Designing a helical minibinder for a Gordonia pentapeptide repeat protein

A protein face built mostly of strands offers a binder little to grip. On the pentapeptide repeat-containing protein from Gordonia, the site combined a few nonpolar side chains and exposed stretches of backbone with many arginines and acidic residues. The chemical problem was to cover the nonpolar surface without taking water away from charges that had no new partner.

Target sequence: MESDRRERSRPIRRPKIDRLNLTGLDDLTVDALQAHESIEFGRFQDAELVDRDLSGLTLTDCELSNLTIDSVELGGGRIFDSVLAGINAPRLSAARASIRNVRLRGSRVGAFDLFEGKVRSLVVEDSRLGLVNLRGSDVRDVVFRDCRIDELDLSEAAVARMSFENCTVRALEVHRSTLIDVDLRGADIETVRHLDGLRGAVVDSDQVVQFAAHFAAHLGLVVE

Starting binder, 88 residues: SIDDKDEFMYDFLDFLRRLGASLDQKFKIINAAAEHLPAVMKFLRENGLGPVNGHFDDEANREALKFLASEYGGEIDVDLDEILSRRI

Predicted complex (target, then binder):
Amino acid sequence: MESDRRERSRPIRRPKIDRLNLTGLDDLTVDALQAHESIEFGRFQDAELVDRDLSGLTLTDCELSNLTIDSVELGGGRIFDSVLAGINAPRLSAARASIRNVRLRGSRVGAFDLFEGKVRSLVVEDSRLGLVNLRGSDVRDVVFRDCRIDELDLSEAAVARMSFENCTVRALEVHRSTLIDVDLRGADIETVRHLDGLRGAVVDSDQVVQFAAHFAAHLGLVVE
Amino acid sequence: SIDDKDEFMYDFLDFLRRLGASLDQKFKIINAAAEHLPAVMKFLRENGLGPVNGHFDDEANREALKFLASEYGGEIDVDLDEILSRRI
């Protein structure tokens, strides 16, 4: 009985994105944002944040729109159940931050630093990102939609359920990454580094052809 | 302006990539550039190295890297002289 055992792959699991419905927001000025404070149901719009220490700030059920952020520290910050739209930031310094159920829309970020962060249920859409640093992070349920990303660093990250829809990624770094249900088929990726870390990611046949030179170099082939 | 700062960060990252900087090197240099961005932008303006057609060119980006090395090299755990010696 049963002499034939087939190895079965399970269907790739898609990101699980929580519902988000912001109601009852109070219009606040950015002066209400302070380090180690907690703000719920706030709307912050059309303002600049410059030279601010917002370490350990918690935002829950907030809307932040059309903000310019320059020289702001958000280390250890927490952003839950919130919408960020029209954010312009040369850098978002958010090492060890926690993000849960967040939408980031229509934004331009030069360096998005989430070193050793925790991310759950994030949608990033219609945005230009320079360097996205997720090194050492615990990342679950992330969708990038209509984004241009210059570099995505997933080194030493544990990533579960990540997908891309109509995105470009110039460089993807996966050194020592753990990837489970990571679907790359919606991303036009120019370069992937440390290919052993790509284990378990899903690609289509066109991407396999696109990566042929990367595979050859990884195997030590000399191509002339 | 904030638009110039954003564009510099994108162009500078691309410049470092084309110089062959490792991701670790780029992360450290970009963090330093962002931390000192007002000073970098001031330096570029004062030396006539502002954007051309909305972009910072290789001369501007190389001078920005030299400025970071000169003013903040002790804070950056990267051999910046070696990176500056590279050609695209």

All structures and effects on binding described here were computed predictions, and none was measured. The binder met the target through its first two helices. Each design added one mutation to the template, meaning the best binder up to that point.

1. The first design changed Leu13 to Lys in helix 1 of the binder, where the leucine lay against the target's Gly130, Leu131 and Glu151. Adding this mutation was predicted to make binding much weaker. The variant could not be placed reliably on the target. Lysine probably brought a charge into a sheltered position, at a cost that nearby Glu151 could not repay.

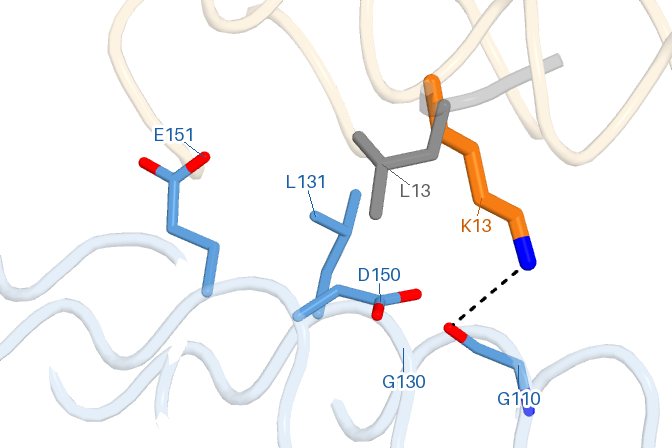
Leu13 to Lys near Gly130, Leu131 and Glu151, with the old side chain in gray, the new one in orange and target residues in blue. The close-ups each come from a single predicted structure, whose polar contacts are dashed; the description keeps to bonds found in a majority of the models.

2. Ile30 to Arg replaced a helix 2 residue that only grazed the target's Ala111. What it produced, in the prediction, was far weaker binding. No trustworthy bound arrangement emerged. A long, charged side chain may have been hard to accommodate here, however little the isoleucine itself touched.

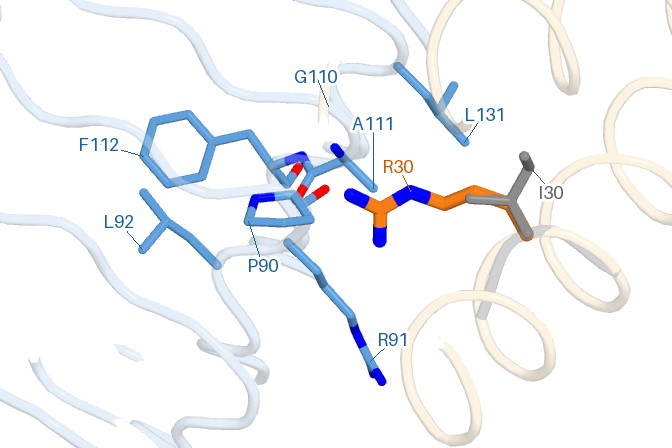
Ile30 to Arg, overlaid on the template's pose, with target residues including Arg91, Ala111 and Leu131.

3. Lys26 to His altered a helix 2 residue that rested on the target's Glu151 and formed a salt bridge with it, while lying near the like charge of target Arg193. For this variant, the computed strength of binding shrank. Its position on the target was uncertain, but histidine, being shorter and mostly neutral, probably could not maintain the salt bridge.

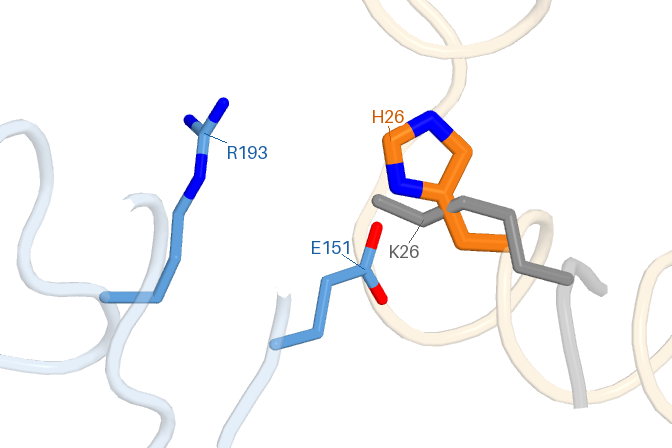
Lys26 to His beside the target's Glu151 and Arg193.

4. Leu13 to Tyr put an aromatic ring in place of the leucine that touched target Gly130, Leu131 and Glu151. Next to the template, this variant was predicted to bind far worse. The complex was too uncertain for its contacts to be read. Together with the lysine result, this suggested a space suited to a nonpolar side chain of moderate size.

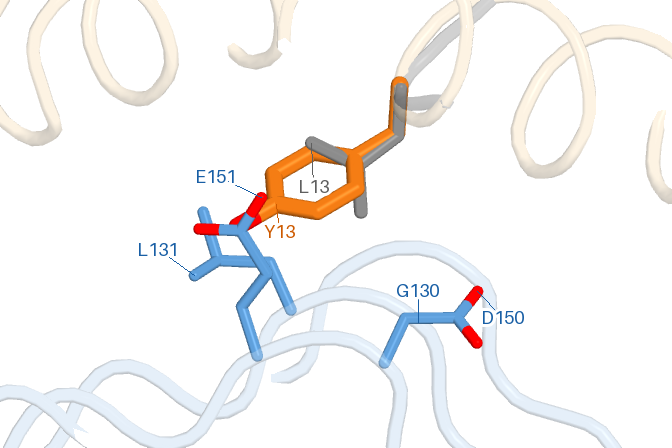
Leu13 to Tyr, overlaid on the template's pose, with target Gly130, Leu131, Asp150 and Glu151.

5. Asp14 to Glu lengthened by one methylene group a helix 1 acid that paired with the target's Arg170. For the modelled complex, this was an affinity-reducing mutation, and the aspartate stayed. There was no dependable structure to explain why. Since the charge was unchanged, reach or flexibility may have mattered in this particular template.

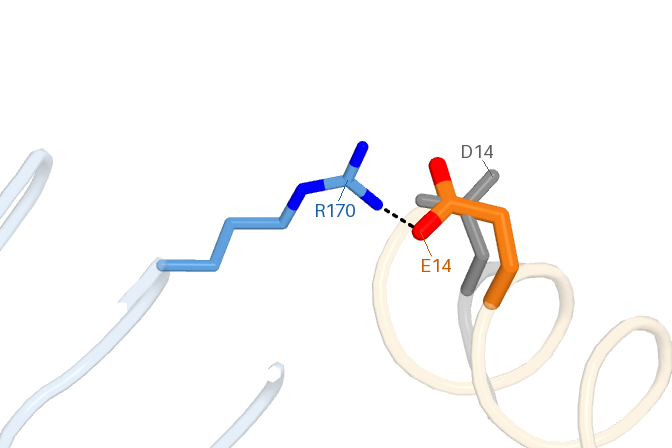
Asp14 to Glu opposite the target's Arg170.

6. Asp6 to Tyr replaced a helix 1 acid that lightly brushed target Asn88, Ala89, Pro90 and Arg108. With this mutation added, binding was expected to be about the same, and the template was kept. The ring lay against Asn88, Pro90 and Arg108. Any gain from that packing may have been offset by the cost of fitting so large a group.

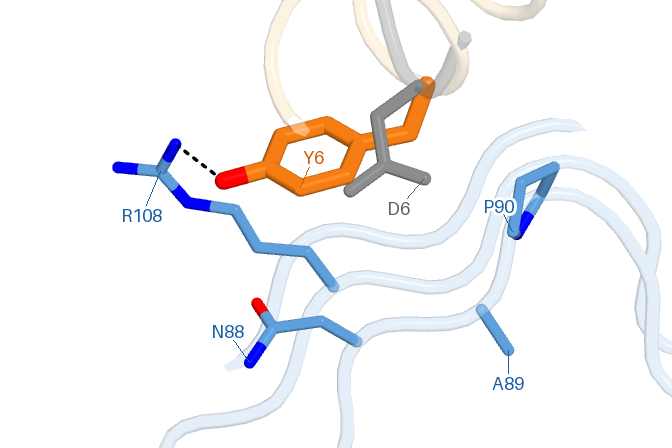
Asp6 to Tyr among the target's Asn88, Ala89, Pro90 and Arg108.

7. Leu23 to Met changed a helix 2 residue that sat against target Glu151 and Glu173. What it produced was much tighter predicted binding, and this design became the template. Methionine kept both contacts and also reached the target's Asp153. Its unbranched, flexible chain probably followed the surface better than leucine did. Even acidic residues have methylene groups on which an uncharged side chain can rest.

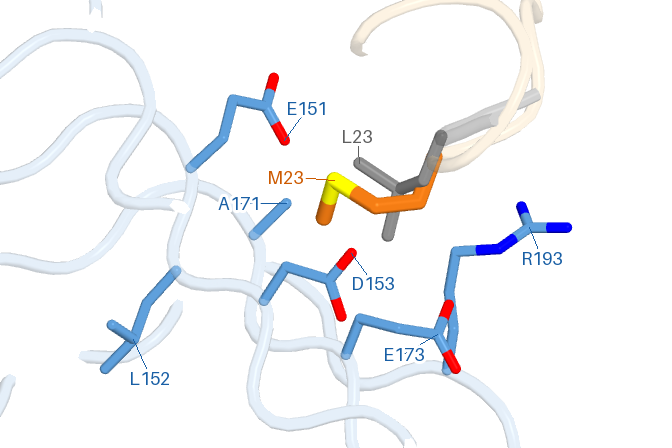
Leu23 to Met with target residues including Glu151, Asp153 and Glu173.

8. Phe27 to Ile removed a helix 2 ring that leaned on the target's Asp113 and Asn133. The predicted strength of binding grew greatly, and the mutation joined Met23 in the template. Isoleucine contacted target Leu131 instead, while the binder's Asn31 gained a contact with target Arg91. The smaller, branched side chain had a nonpolar partner in place of two polar ones, and it may also have let the helix settle more closely.

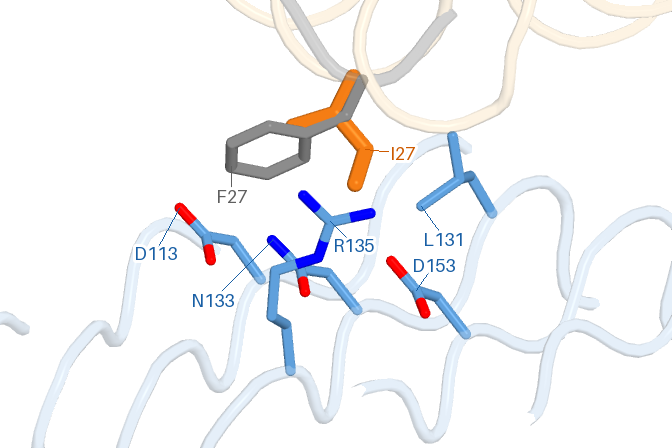
Phe27 to Ile near the target's Asp113, Leu131 and Asn133.

9. Lys5 to Asn altered a helix 1 residue that formed a salt bridge with target Asp70 and lay along Pro90. Compared with the template, the variant bound far worse in the prediction. Asparagine scarcely reached Asp70, and the binder's Ile2 lost its contacts with target Thr68, Asp70 and Asn88, although binder Met23 picked up target Leu131. The salt bridge had probably helped to hold down the beginning of helix 1.

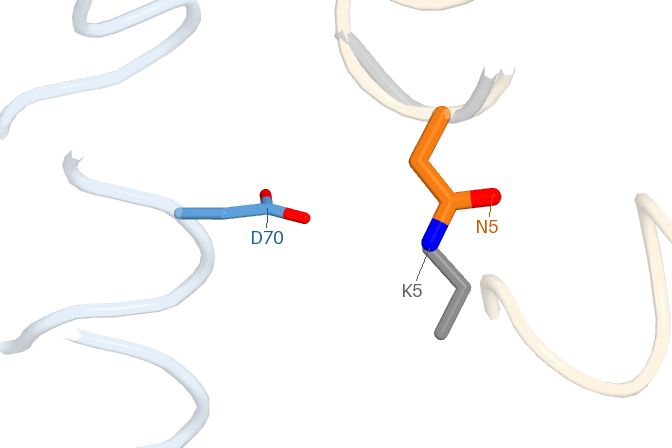
Lys5 to Asn beside target Asp70, with the template overlaid on the variant's pose.

10. Arg17 to Gln neutralized a helix 1 residue that lay against the target's Arg170, one positive charge close to another. In the modelled complex, this was a strongly affinity-reducing mutation. Glutamine made only glancing contact with target Glu151 and Arg170. Arginines can stack despite their like charges, particularly with acids nearby, so the lost packing may have outweighed any relief from repulsion.

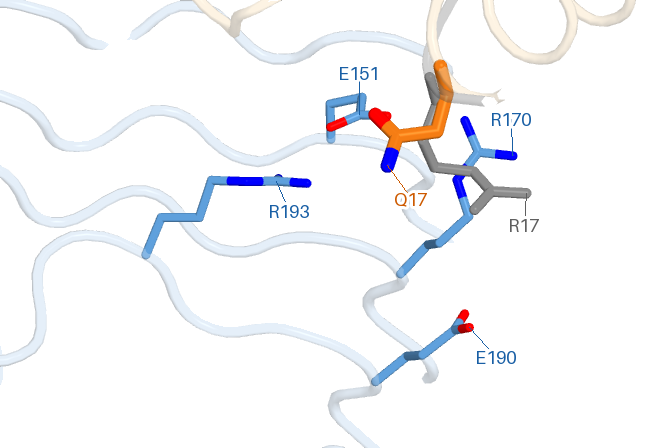
Arg17 to Gln with the target's Glu151, Arg170, Glu190 and Arg193.

11. Lys5 to Glu reversed the charge of the binder residue that paired with target Asp70 and touched Pro90. Adding it was predicted to weaken binding greatly. No reliable binding geometry was obtained. The likely cause was that an attraction to Asp70 had become a repulsion between two acids.

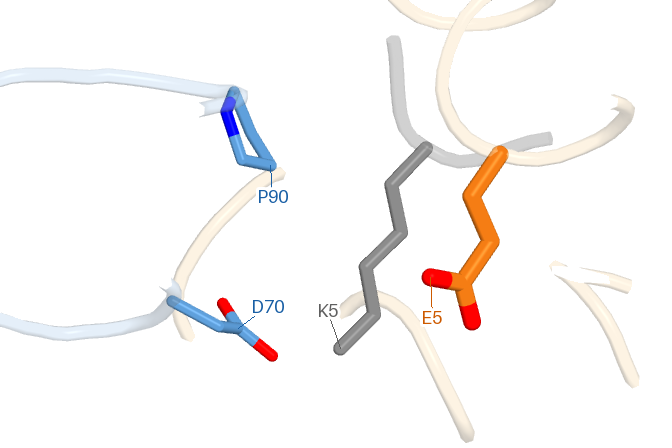
Lys5 to Glu near the target's Asp70 and Pro90.

12. Asp6 to Val replaced an aspartate that, in the current template, made a hydrogen bond to target Asn88 and a salt bridge with Arg108. The computed result was tighter binding, and Val6 was carried forward. Valine nestled against Asn88, Ala89, Pro90 and Arg108. The binder's Asp3 took over both polar interactions, and its Met9 gained a contact with target Gly110. The interface thus seemed to gain compact nonpolar packing while keeping its polar pairs. Valine may have fitted more easily than tyrosine, though the two were tried on different templates.

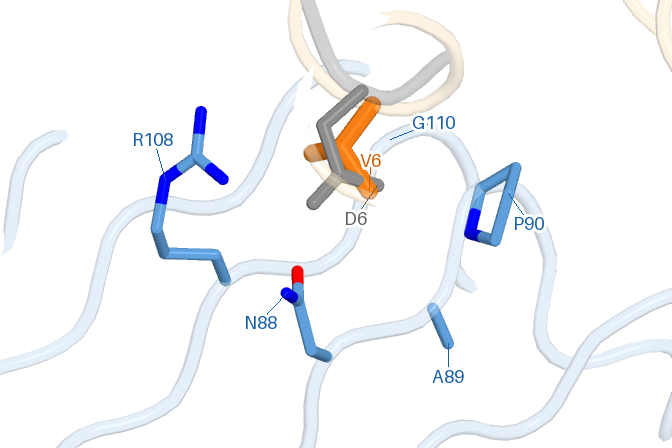
Asp6 to Val among the target's Asn88, Ala89, Pro90, Arg108 and Gly110.

13. Leu37 to Trp enlarged a helix 2 residue that rested on the target's Pro90. The modelled strength of binding fell. Tryptophan made no consistent contact with the target. The binder's Ile2 and Val6 lost target Asn88 and its Met9 lost target Gly110, despite new contacts for binder Lys5, Arg17 and Met23. The indole was probably too bulky to take leucine's place and may have shifted how the binder sat.

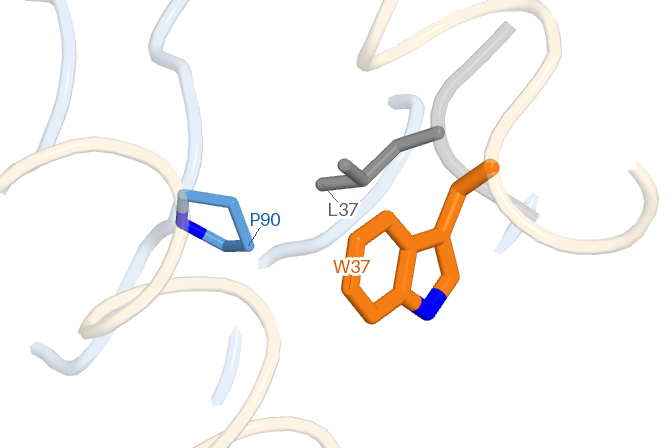
Leu37 to Trp beside the target's Pro90.

14. Tyr10 to Phe removed the hydroxyl from a helix 1 residue that hydrogen bonded to the backbone of target Val109 and Arg128 and covered those residues, Gly110 and Gly130. Next to the template, the variant was predicted to bind about equally well, and it was not adopted. Phenylalanine lost the hydrogen bonds but kept the packing and extended it to target Arg108 and Leu129, while binder Ile2 lost target Asn88. The ring therefore appeared to matter more than the hydroxyl, plausibly because glycines leave backbone open to a flat side chain.

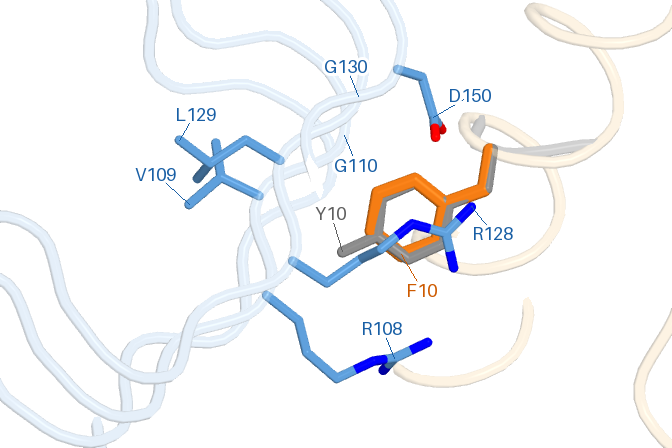
Tyr10 to Phe with target residues including Val109, Gly110, Arg128 and Gly130.

15. Ile27 to Thr put a smaller, more polar residue where isoleucine touched target Leu131. For the computed complex, this was an essentially affinity-neutral mutation, and isoleucine stayed. Threonine still touched Leu131, although the binder's Asp24 lost its salt bridge with target Arg135 and its Asn31 no longer lay against target Arg91. Both side chains branch at the beta carbon, so compact shape may have counted for more than hydrophobicity.

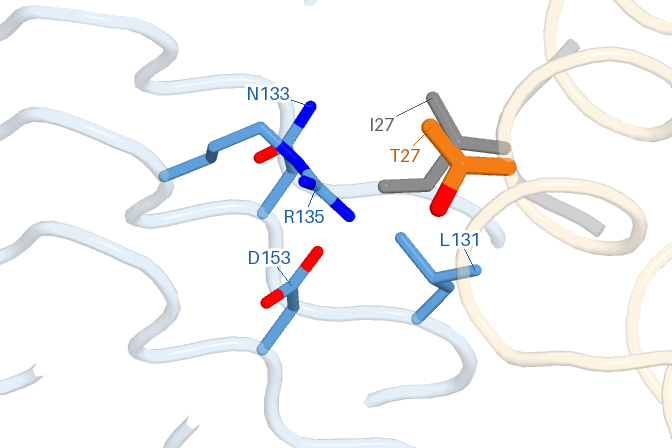
Ile27 to Thr near the target's Leu131, Asn133, Arg135 and Asp153.

16. Asp14 to Glu was tried again, now alongside Val6, Met23 and Ile27, with the aspartate still paired to target Arg170. Adding it was expected to make little difference to binding, and the template was unchanged. Glutamate kept the salt bridge and also lay against Arg170, while binder Asn31 lost its packing with target Arg91. The contrast with design 5 suggested that an interface better anchored elsewhere could absorb the longer side chain.

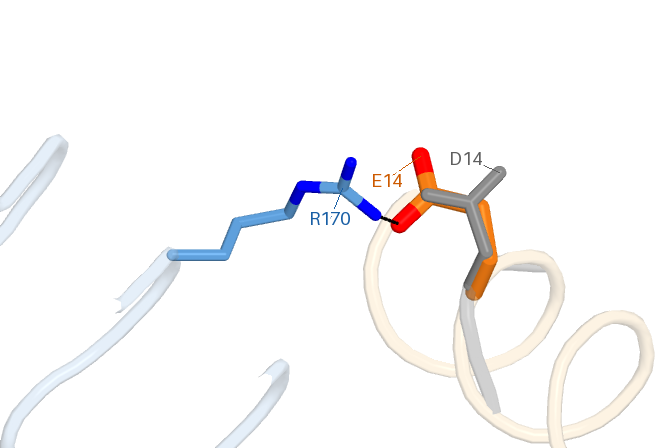
Asp14 to Glu in the later template, opposite the target's Arg170.

17. Ile30 to Met changed a helix 2 residue that by now rested on target Leu131. What it produced was practically unaltered predicted binding, so Ile30 was retained. Methionine also contacted Leu131, but the binder's Ile27 ceased to do so. Unlike arginine in the earlier template, another nonpolar side chain seemed acceptable here, perhaps merely changing how the same patch was covered.

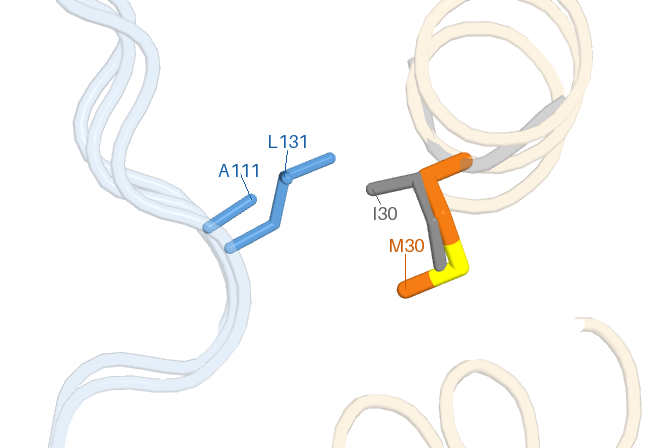
Ile30 to Met beside the target's Ala111 and Leu131.

18. Lys5 to Arg exchanged one base for another at the position that paired with target Asp70 and touched Pro90. The predicted strength of binding persisted at about the same level, and lysine was kept. Arginine preserved both interactions and also packed against Asp70. Set beside asparagine and glutamate, it pointed to a long, positively charged side chain as the important feature.

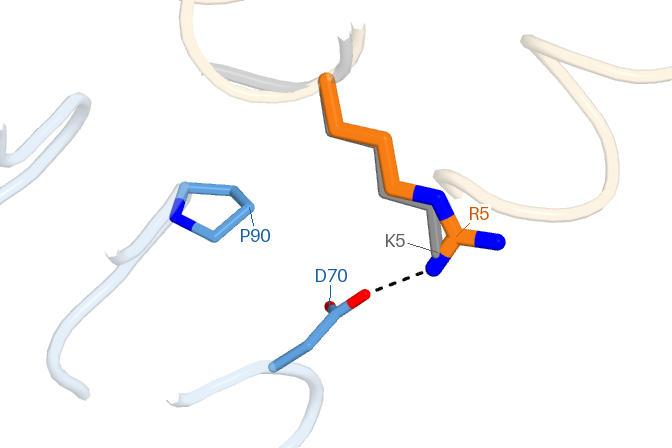
Lys5 to Arg near the target's Asp70 and Pro90.

The best binder overall was design 12, which carried Asp6 to Val, Leu23 to Met and Phe27 to Ile. It was predicted to bind far better than the starting binder, and its interface was modelled with confidence.

Final sequence: SIDDKVEFMYDFLDFLRRLGASMDQKIKIINAAAEHLPAVMKFLRENGLGPVNGHFDDEANREALKFLASEYGGEIDVDLDEILSRRI

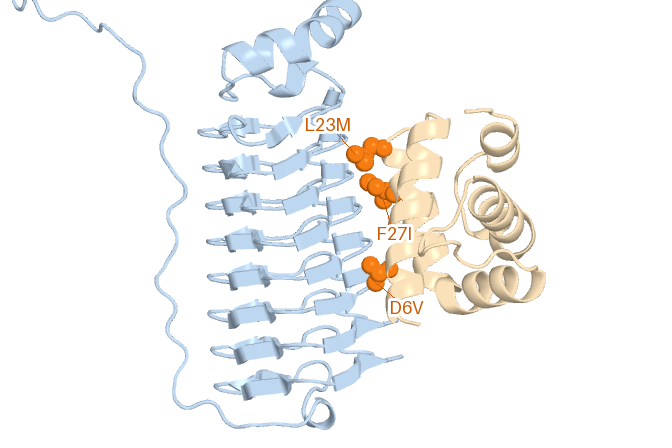
The whole final complex, with the target in pale blue, the binder in pale orange and the side chains that differ from the start as orange spheres.

The predictions favored a binder that covered the target's Pro90, Gly110, Gly130 and Leu131 with closely fitting, mostly nonpolar side chains. On helix 1, that meant a compact valine at position 6, an aromatic ring at 10, with or without a hydroxyl, and leucine at 13. On helix 2, it meant a small branched residue at 27, isoleucine or methionine at 30 and leucine at 37, with a flexible methionine at 23 reaching across the neighboring acidic patch.

Around that core, the predictions favored lysine or arginine at binder position 5 for target Asp70, and lysine at 26 for target Glu151. Aspartate was the safer of the two acids at 14 for target Arg170. Arginine was preferred at 17, where in the final complex it both touched Arg170 and formed a salt bridge with target Glu190. The mutations to avoid were those that put a positive charge at 13 or 30, placed a large ring at 13, 27 or 37, or gave up the long, basic side chains at 5, 17 and 26.